The target is a bacterial YCII-related domain-containing protein: MLYIIYQEDRDEGAAEIRKQIKPAHLAYLASFESKLVLGGALLAEDGVKRTGSVLILNMGSLAEAEAFSRDEPFRKAGLFKSVKISHMRRGQWNPAAAPATAEGN

The starting binder is a nanobody, numbered sequentially along its chain: QVQLQESGGGLVQAGGSLRLSCAASGYPIGRLIVAWYRQAPGKEREFVAAISQVGNGVYADSVKGRFTISRDNAKNTVYLQMNSLKPEDTAVYYCAAYDLMNAGFLLYWGQGTQVTVSS

The predicted pose of the binder on its target:
Amino acid sequence: MLYIIYQEDRDEGAAEIRKQIKPAHLAYLASFESKLVLGGALLAEDGVKRTGSVLILNMGSLAEAEAFSRDEPFRKAGLFKSVKISHMRRGQWNPAAAPATAEGN
Amino acid sequence: QVQLQESGGGLVQAGGSLRLSCAASGYPIGRLIVAWYRQAPGKEREFVAAISQVGNGVYADSVKGRFTISRDNAKNTVYLQMNSLKPEDTAVYYCAAYDLMNAGFLLYWGQGTQVTVSS
């Protein structure tokens, strides 16, 4: 089953937390490689400043998605001021429409 | 409070291999995310590799395909297998552990182990 996790960064100190925790965050996500459908950064209108993140996960239940999110290093370090988890289904699916860029890491 | 001790550094010829160990005491290393960093003379400390509690590794681009991070929770130890070593890999290698707290974190460091790669 698919779950979207939509996360917004805290107002202050987010960049410092991201810098210090990024290796732990990436190691945590690598542990879920087979379940991680999409991971990406939310960006400000300048296309540079990070304002949050989005994850789409293939999990067995809402409780499993909540457990994943609760233990995720950015969240545990206090990066996010809000986290919303929703059950979803895949509708339109066209990854070939995305540009080949390094954005979203 | 976790304490980390690195070992396995030394002098090696270019193209050679070394295996670094990071032994933890005072806490189960299997509950921590662990990373290797390195610092060459006159440079900032840089990320090398990290491993999650469940054992998947991530790597800096400069070491992908040459270095492998692994863990042995029964020995309370994390390893860095370094193959195809280059003179550019010469640095002090540090083990670090992330102790993630509610709305905060602590980062514990080992004392470091010297790796020297001669041409």

Every structure and outcome here is a computed prediction, and none has been tested at the bench.

Our model suggests that the first mutation, tyrosine in place of Leu100 in the binder's CDR3 loop, severely hinders recognition of the target. The leucine rests against target Pro73 and Lys76, whereas the tyrosine variant cannot be placed reliably. A larger, polar-tipped ring may fit poorly here. The starting design remains our best so far, the incumbent.

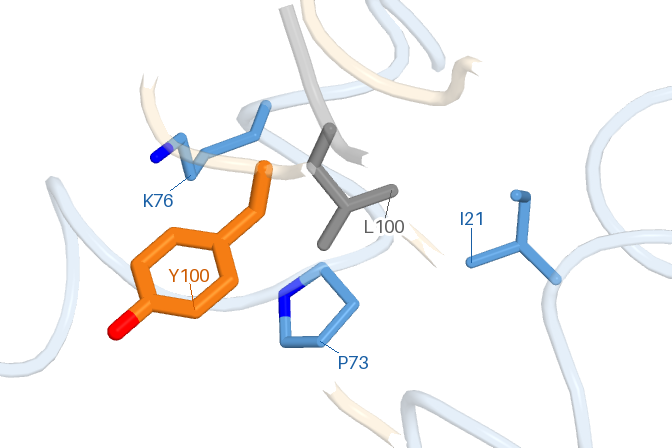
Tyrosine (orange) in place of Leu100 (gray) is overlaid on the earlier pose, with target Ile21, Pro73 and Lys76 in blue. The close-ups each come from a single predicted structure, whose polar contacts are dashed; the description keeps to bonds found in a majority of the models.

In our computational screen, glutamine in place of Val54 in CDR2, together with alanine in place of Leu100, is predicted to weaken binding. The valine lies against target Ser31 and the leucine against target Pro73 and Lys76, but the variant has no dependable arrangement. Alanine may offer too little hydrophobic surface, though either mutation could be responsible.

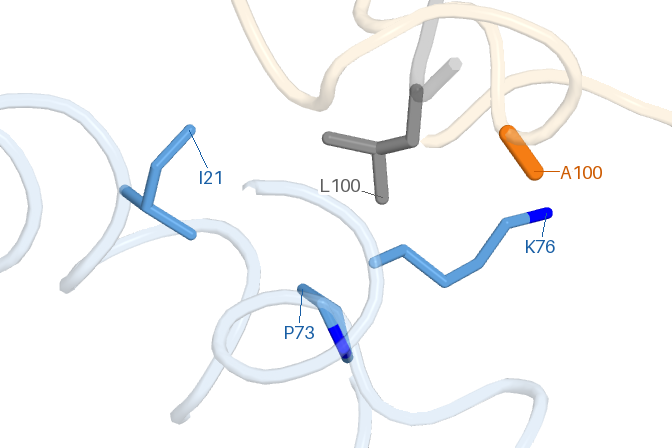
Alanine in place of Leu100 is overlaid on the earlier pose beside target Ile21, Pro73 and Lys76.

If we introduce arginine in place of Gln53 in CDR2 and glutamate in place of Ala103 in CDR3, we see tighter predicted binding. The glutamine has no stable partner, while arginine grazes target Asp71. Glutamate trades alanine's backbone hydrogen bond with target Lys76 for a light touch. Each new charge sits near an opposite one, which plausibly helps, and we carry both forward without knowing their shares.

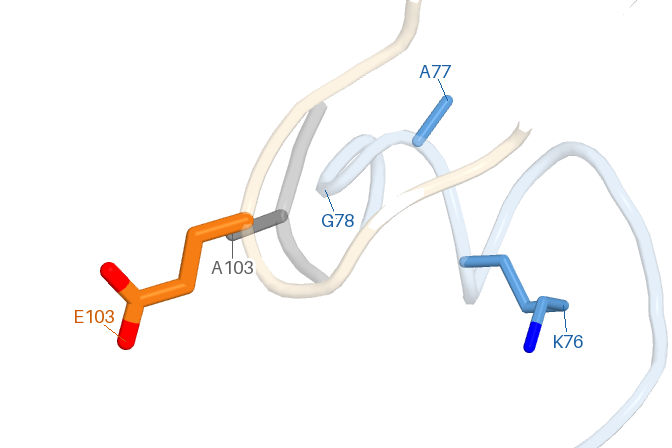
Glutamate in place of Ala103 appears with target Lys76, Ala77 and Gly78.

As for histidine in place of Val54 with glutamine in place of Gly104, the nanobody ends up binding worse in the model. Histidine, like valine, only skims target Ser31. Glutamine loses glycine's faint contacts with target Lys76 and Ala77, and the binder's Phe105 leaves target Gln20. CDR3 may need glycine's flexibility here, but the pair cannot establish that.

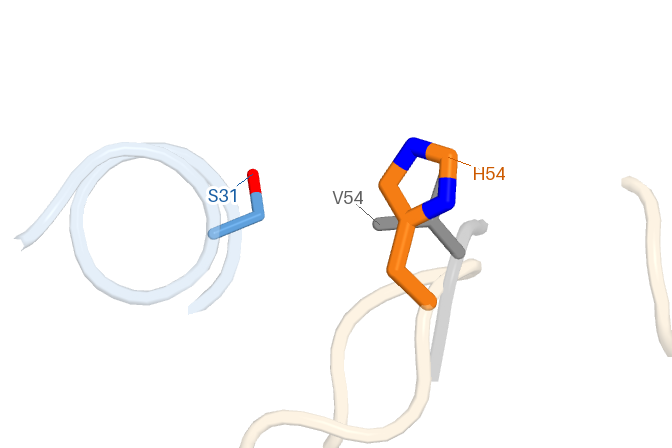
Histidine in place of Val54 appears beside target Ser31.

Our model suggests that phenylalanine in place of Ala50 in CDR2, plus aspartate in place of Leu100, greatly hinders recognition. The original residues cover target Pro23 and Pro73, respectively, and the variant finds no convincing placement. Crowding at the first proline and a charge against the second are both plausible causes.

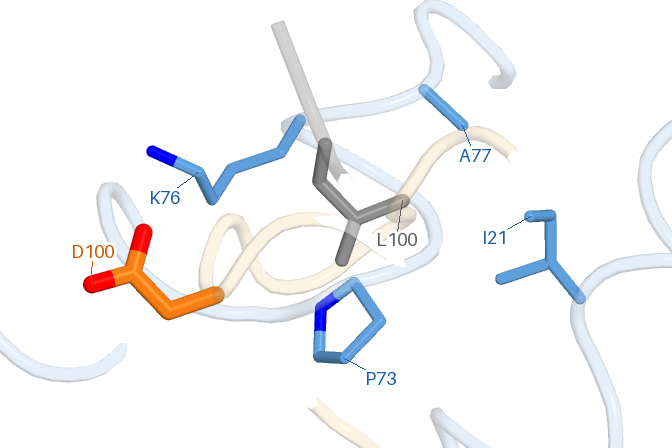
Aspartate in place of Leu100 is overlaid on the earlier pose near target Ile21, Pro73, Lys76 and Ala77.

In the next step, valine in place of Asn56 with alanine in place of Tyr98 is predicted to weaken binding sharply. The CDR2 asparagine meets target Ala30 and Ser31. The CDR3 tyrosine covers target Ile21 and Ala24 and hydrogen-bonds to the backbone of target Gln20. No reliable complex emerges, and we can suspect the missing ring, since alanine cannot fill its space.

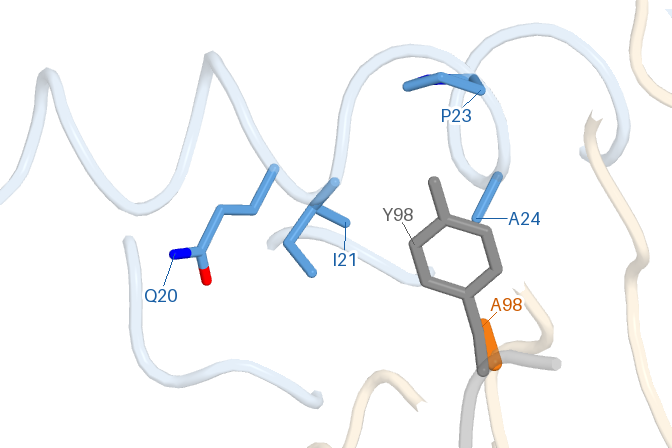
Alanine in place of Tyr98 is shown with target Gln20, Ile21, Pro23 and Ala24.

If we introduce leucine in place of Phe105 in CDR3, we see much tighter modelled binding. Phenylalanine contacts target Gln20, Ile21 and Ala77, while leucine settles against Ile21, Pro73 and Lys76. The binder's framework joins in, with Tyr37 on target Pro23 and Glu44 forming a salt bridge to target Lys19. Binder Asn102 also gains a backbone hydrogen bond to target Lys76. The smaller side chain seemingly lets the whole face sit more snugly, and this becomes the incumbent.

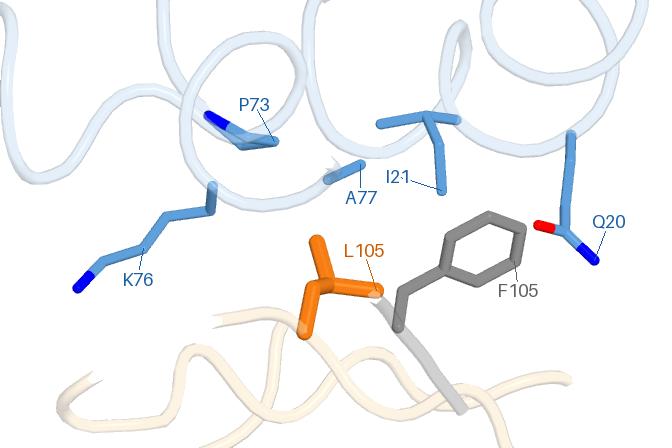
Leucine in place of Phe105 appears among target Gln20, Ile21, Pro73, Lys76 and Ala77.

As for phenylalanine in place of Tyr98 with glycine in place of Asn102, predicted binding ends up about where it was. The ring stays on target Ile21 and Ala24 without the hydrogen bond to Gln20, suggesting that it matters more than the hydroxyl. Glycine keeps the backbone bond to target Lys76, while binder Leu100 and Leu105 gain such bonds and Met101 loses its own. We keep the incumbent.

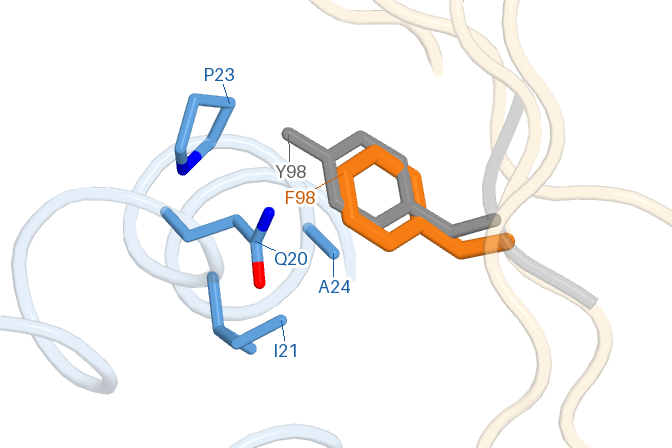
Phenylalanine in place of Tyr98 appears with target Gln20, Ile21, Pro23 and Ala24.

Our model suggests that threonine in place of Ser52 and lysine in place of Arg53 together strongly hinder recognition. Threonine keeps serine's contact with target Ala27, but lysine loses arginine's brush with target Tyr28. Although binder Ile33 gains target Ala27, binder Asn56 leaves target Ala30 and Ser31, and binder Met101 loses its backbone bond. Even conservative mutations can apparently unsettle CDR2.

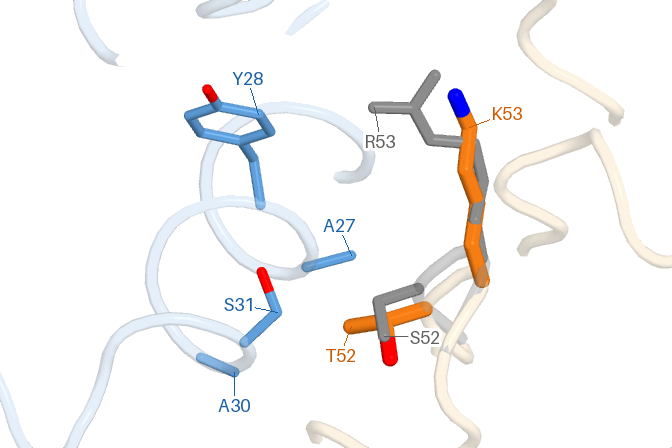
Threonine and lysine in place of Ser52 and Arg53 appear with target Ala27, Tyr28, Ala30 and Ser31.

In our screen, tryptophan in place of Leu100 with phenylalanine in place of Leu105 is predicted to weaken binding greatly. Tryptophan keeps target Pro73, adds Lys76 and hydrogen-bonds to the backbone of Asp71. Phenylalanine holds target Ile21 but loses Pro73 and Lys76. Undoing the earlier gain at 105 may explain the drop, so we cannot judge tryptophan separately.

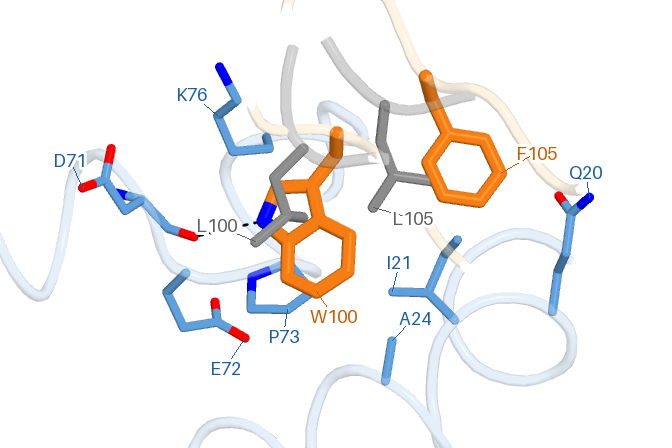
Tryptophan and phenylalanine in place of Leu100 and Leu105 appear with target residues including Ile21, Asp71, Pro73 and Lys76.

If we introduce arginine in place of Asn56 and phenylalanine in place of Leu107 in CDR3, we see looser computed binding. Arginine keeps target Ala30 and exchanges Ser31 for a salt bridge with Glu33, while binder Ser52 gains a hydrogen bond to target Ser31. Either side chain at 107 rests on target Gln20. These contacts do not explain the decline.

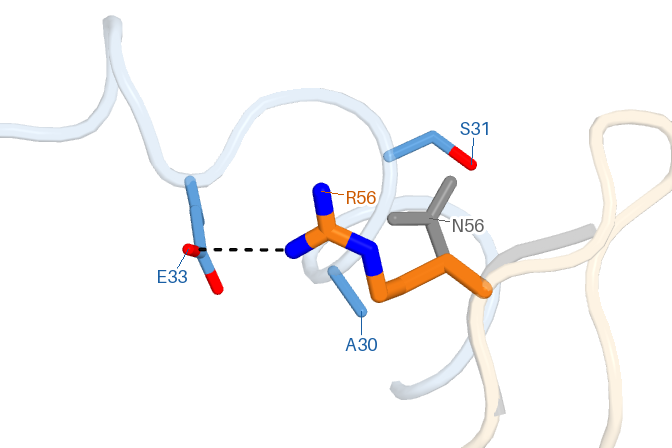
Arginine in place of Asn56 appears with target Ala30, Ser31 and Glu33.

As for valine in place of Asn56 alone, the nanobody is expected to bind about as well as before. Both residues lie against target Ala30 and Ser31, so the amide seems dispensable. That points to alanine at 98 as the likely trouble when the two mutations come together. The incumbent keeps its asparagine.

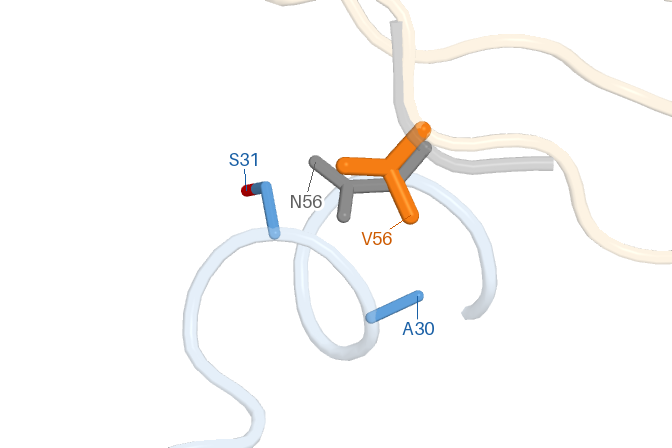
Valine in place of Asn56 appears beside target Ala30 and Ser31.

Our model suggests that phenylalanine in place of Ile33 in CDR1, with methionine in place of Asn56, badly hinders recognition. The isoleucine sits on target Ala24 and the asparagine on target Ala30 and Ser31, but the variant's position is too uncertain to read. The ring may crowd the target helix, although methionine could contribute.

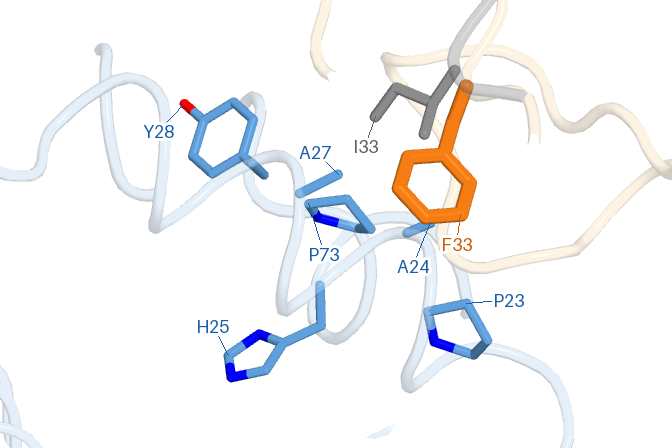
Phenylalanine in place of Ile33 is overlaid on the earlier pose near target residues including Ala24, Ala27 and Tyr28.

In our screen, serine in place of Met101 with glycine in place of Asn102 is predicted to strengthen binding. Serine drops methionine's backbone hydrogen bond to target Lys76, glycine retains asparagine's, and binder Leu100 gains one. Binder Arg53 also forms a salt bridge with target Asp71. Smaller residues may let CDR3 settle more comfortably, though neither is tested alone. Both enter the incumbent.

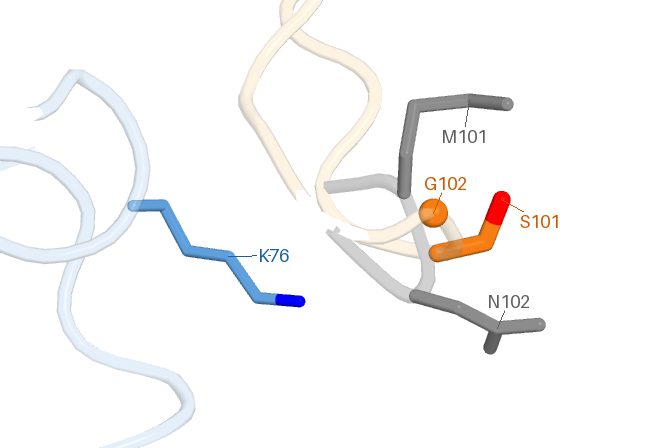
Serine and glycine in place of Met101 and Asn102 appear with target Lys76.

If we introduce threonine in place of Ser52 by itself, we see far looser predicted binding. The contact with target Ala27 survives, but the binder loses Arg53's salt bridge, Ala50's hold on target Pro23 and Asn56's on target Ala30, while its Tyr98 picks up target Pro23. The extra methyl group probably wedges CDR2 away from the helix, which could also explain the result alongside lysine at 53.

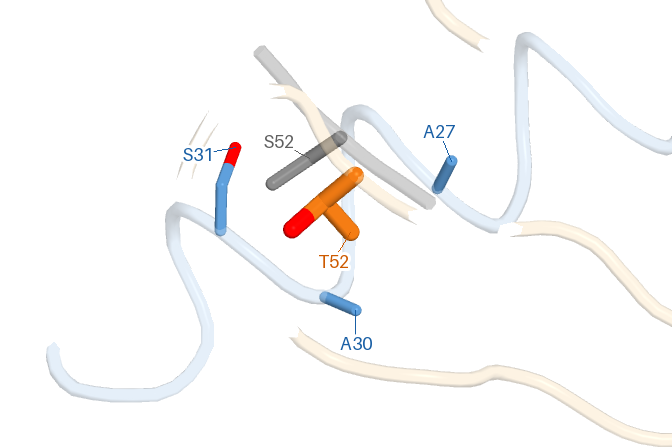
Threonine in place of Ser52 appears with target Ala27, Ala30 and Ser31.

As for glycine in place of Ser52 with lysine in place of Arg53, the nanobody ends up binding worse in the model. Glycine hardly reaches serine's partner, target Ala27, and lysine, despite its charge, does not maintain the salt bridge to target Asp71. Either loss could account for this.

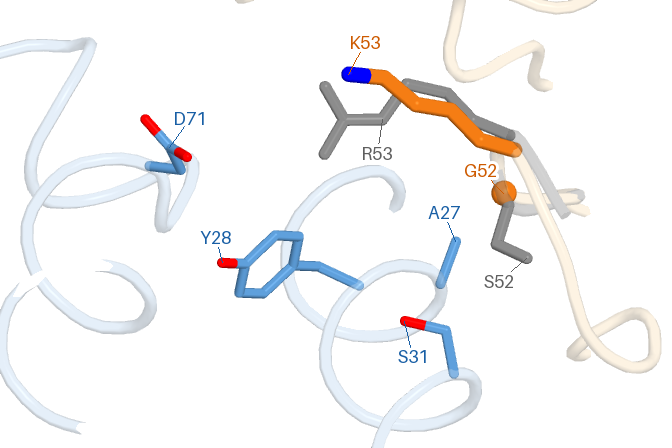
Glycine and lysine in place of Ser52 and Arg53 appear with target Ala27, Tyr28, Ser31 and Asp71.

Our model suggests that valine in place of both Tyr98 and Leu105 greatly hinders recognition. Val98 keeps only target Ala24, losing Ile21 and the bond to Gln20. Val105 keeps target Lys76 and Ala77 but loses Ile21, Pro73 and its backbone bond. Valine is hydrophobic, yet apparently too short to cover this patch.

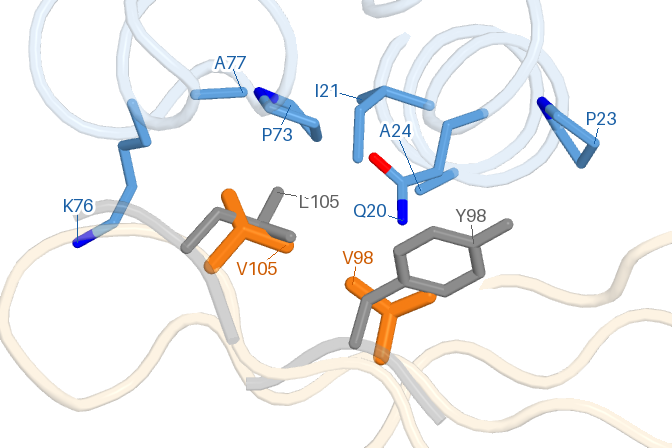
Valines in place of Tyr98 and Leu105 appear with target residues including Ile21, Ala24, Pro73 and Lys76.

In our screen, phenylalanine in place of Leu32 in CDR1 with valine in place of Asn56 is predicted to leave binding essentially unchanged. Neither residue at 32 steadily engages the target, and valine again takes over target Ala30 and Ser31. Binder Ile33 gains target Tyr28 without evident benefit, so the incumbent stands.

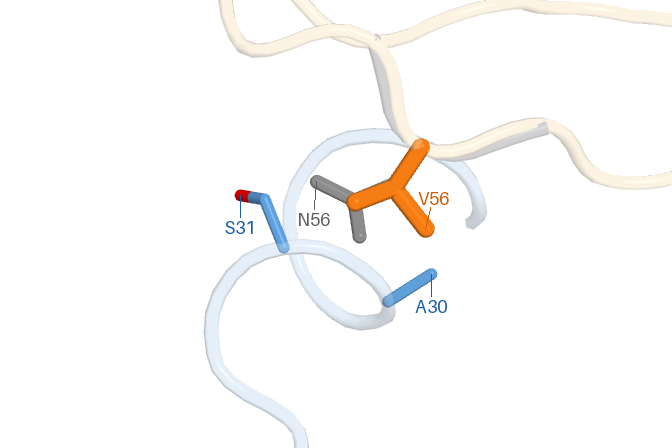
Valine in place of Asn56 is shown with target Ala30 and Ser31.

The best design overall carries Arg53, Ser101, Gly102, Glu103 and Leu105, and is predicted to bind far better than the start: QVQLQESGGGLVQAGGSLRLSCAASGYPIGRLIVAWYRQAPGKEREFVAAISRVGNGVYADSVKGRFTISRDNAKNTVYLQMNSLKPEDTAVYYCAAYDLSGEGLLLYWGQGTQVTVSS

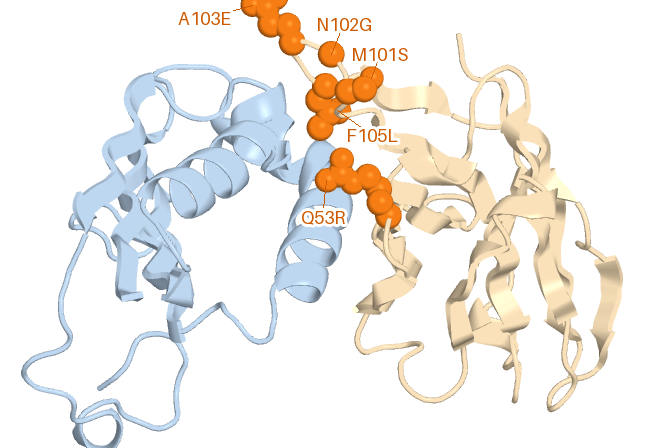
The final complex shows the target in pale blue and the binder in pale orange, with side chains that differ from the start as orange spheres.

So what does this target want from a binder? The predictions favor well-sized hydrophobic side chains over target Ile21, Ala24 and Pro73. That means leucine at binder position 105, the clearest single gain, an aromatic ring at 98, and leucine at 100, with the CDR3 backbone hydrogen-bonding to target Lys76. They also favor serine and glycine together at 101 and 102, and the pairing of glutamate at 103 with arginine at 53, which reaches target Asp71.

Against the target helix bearing Pro23 and Ala27, the favored binder keeps serine at 52, alanine at 50 and isoleucine at 33, supported by framework Tyr37, Glu44 and Phe47. Position 56 accepts asparagine or valine. The predictions argue most directly against threonine at 52, tyrosine at 100 and phenylalanine at 105. With less certainty, because the mutations come in pairs, they discourage bulky rings at 33 and 50, lysine at 53, and short side chains at 98, 100 and 105.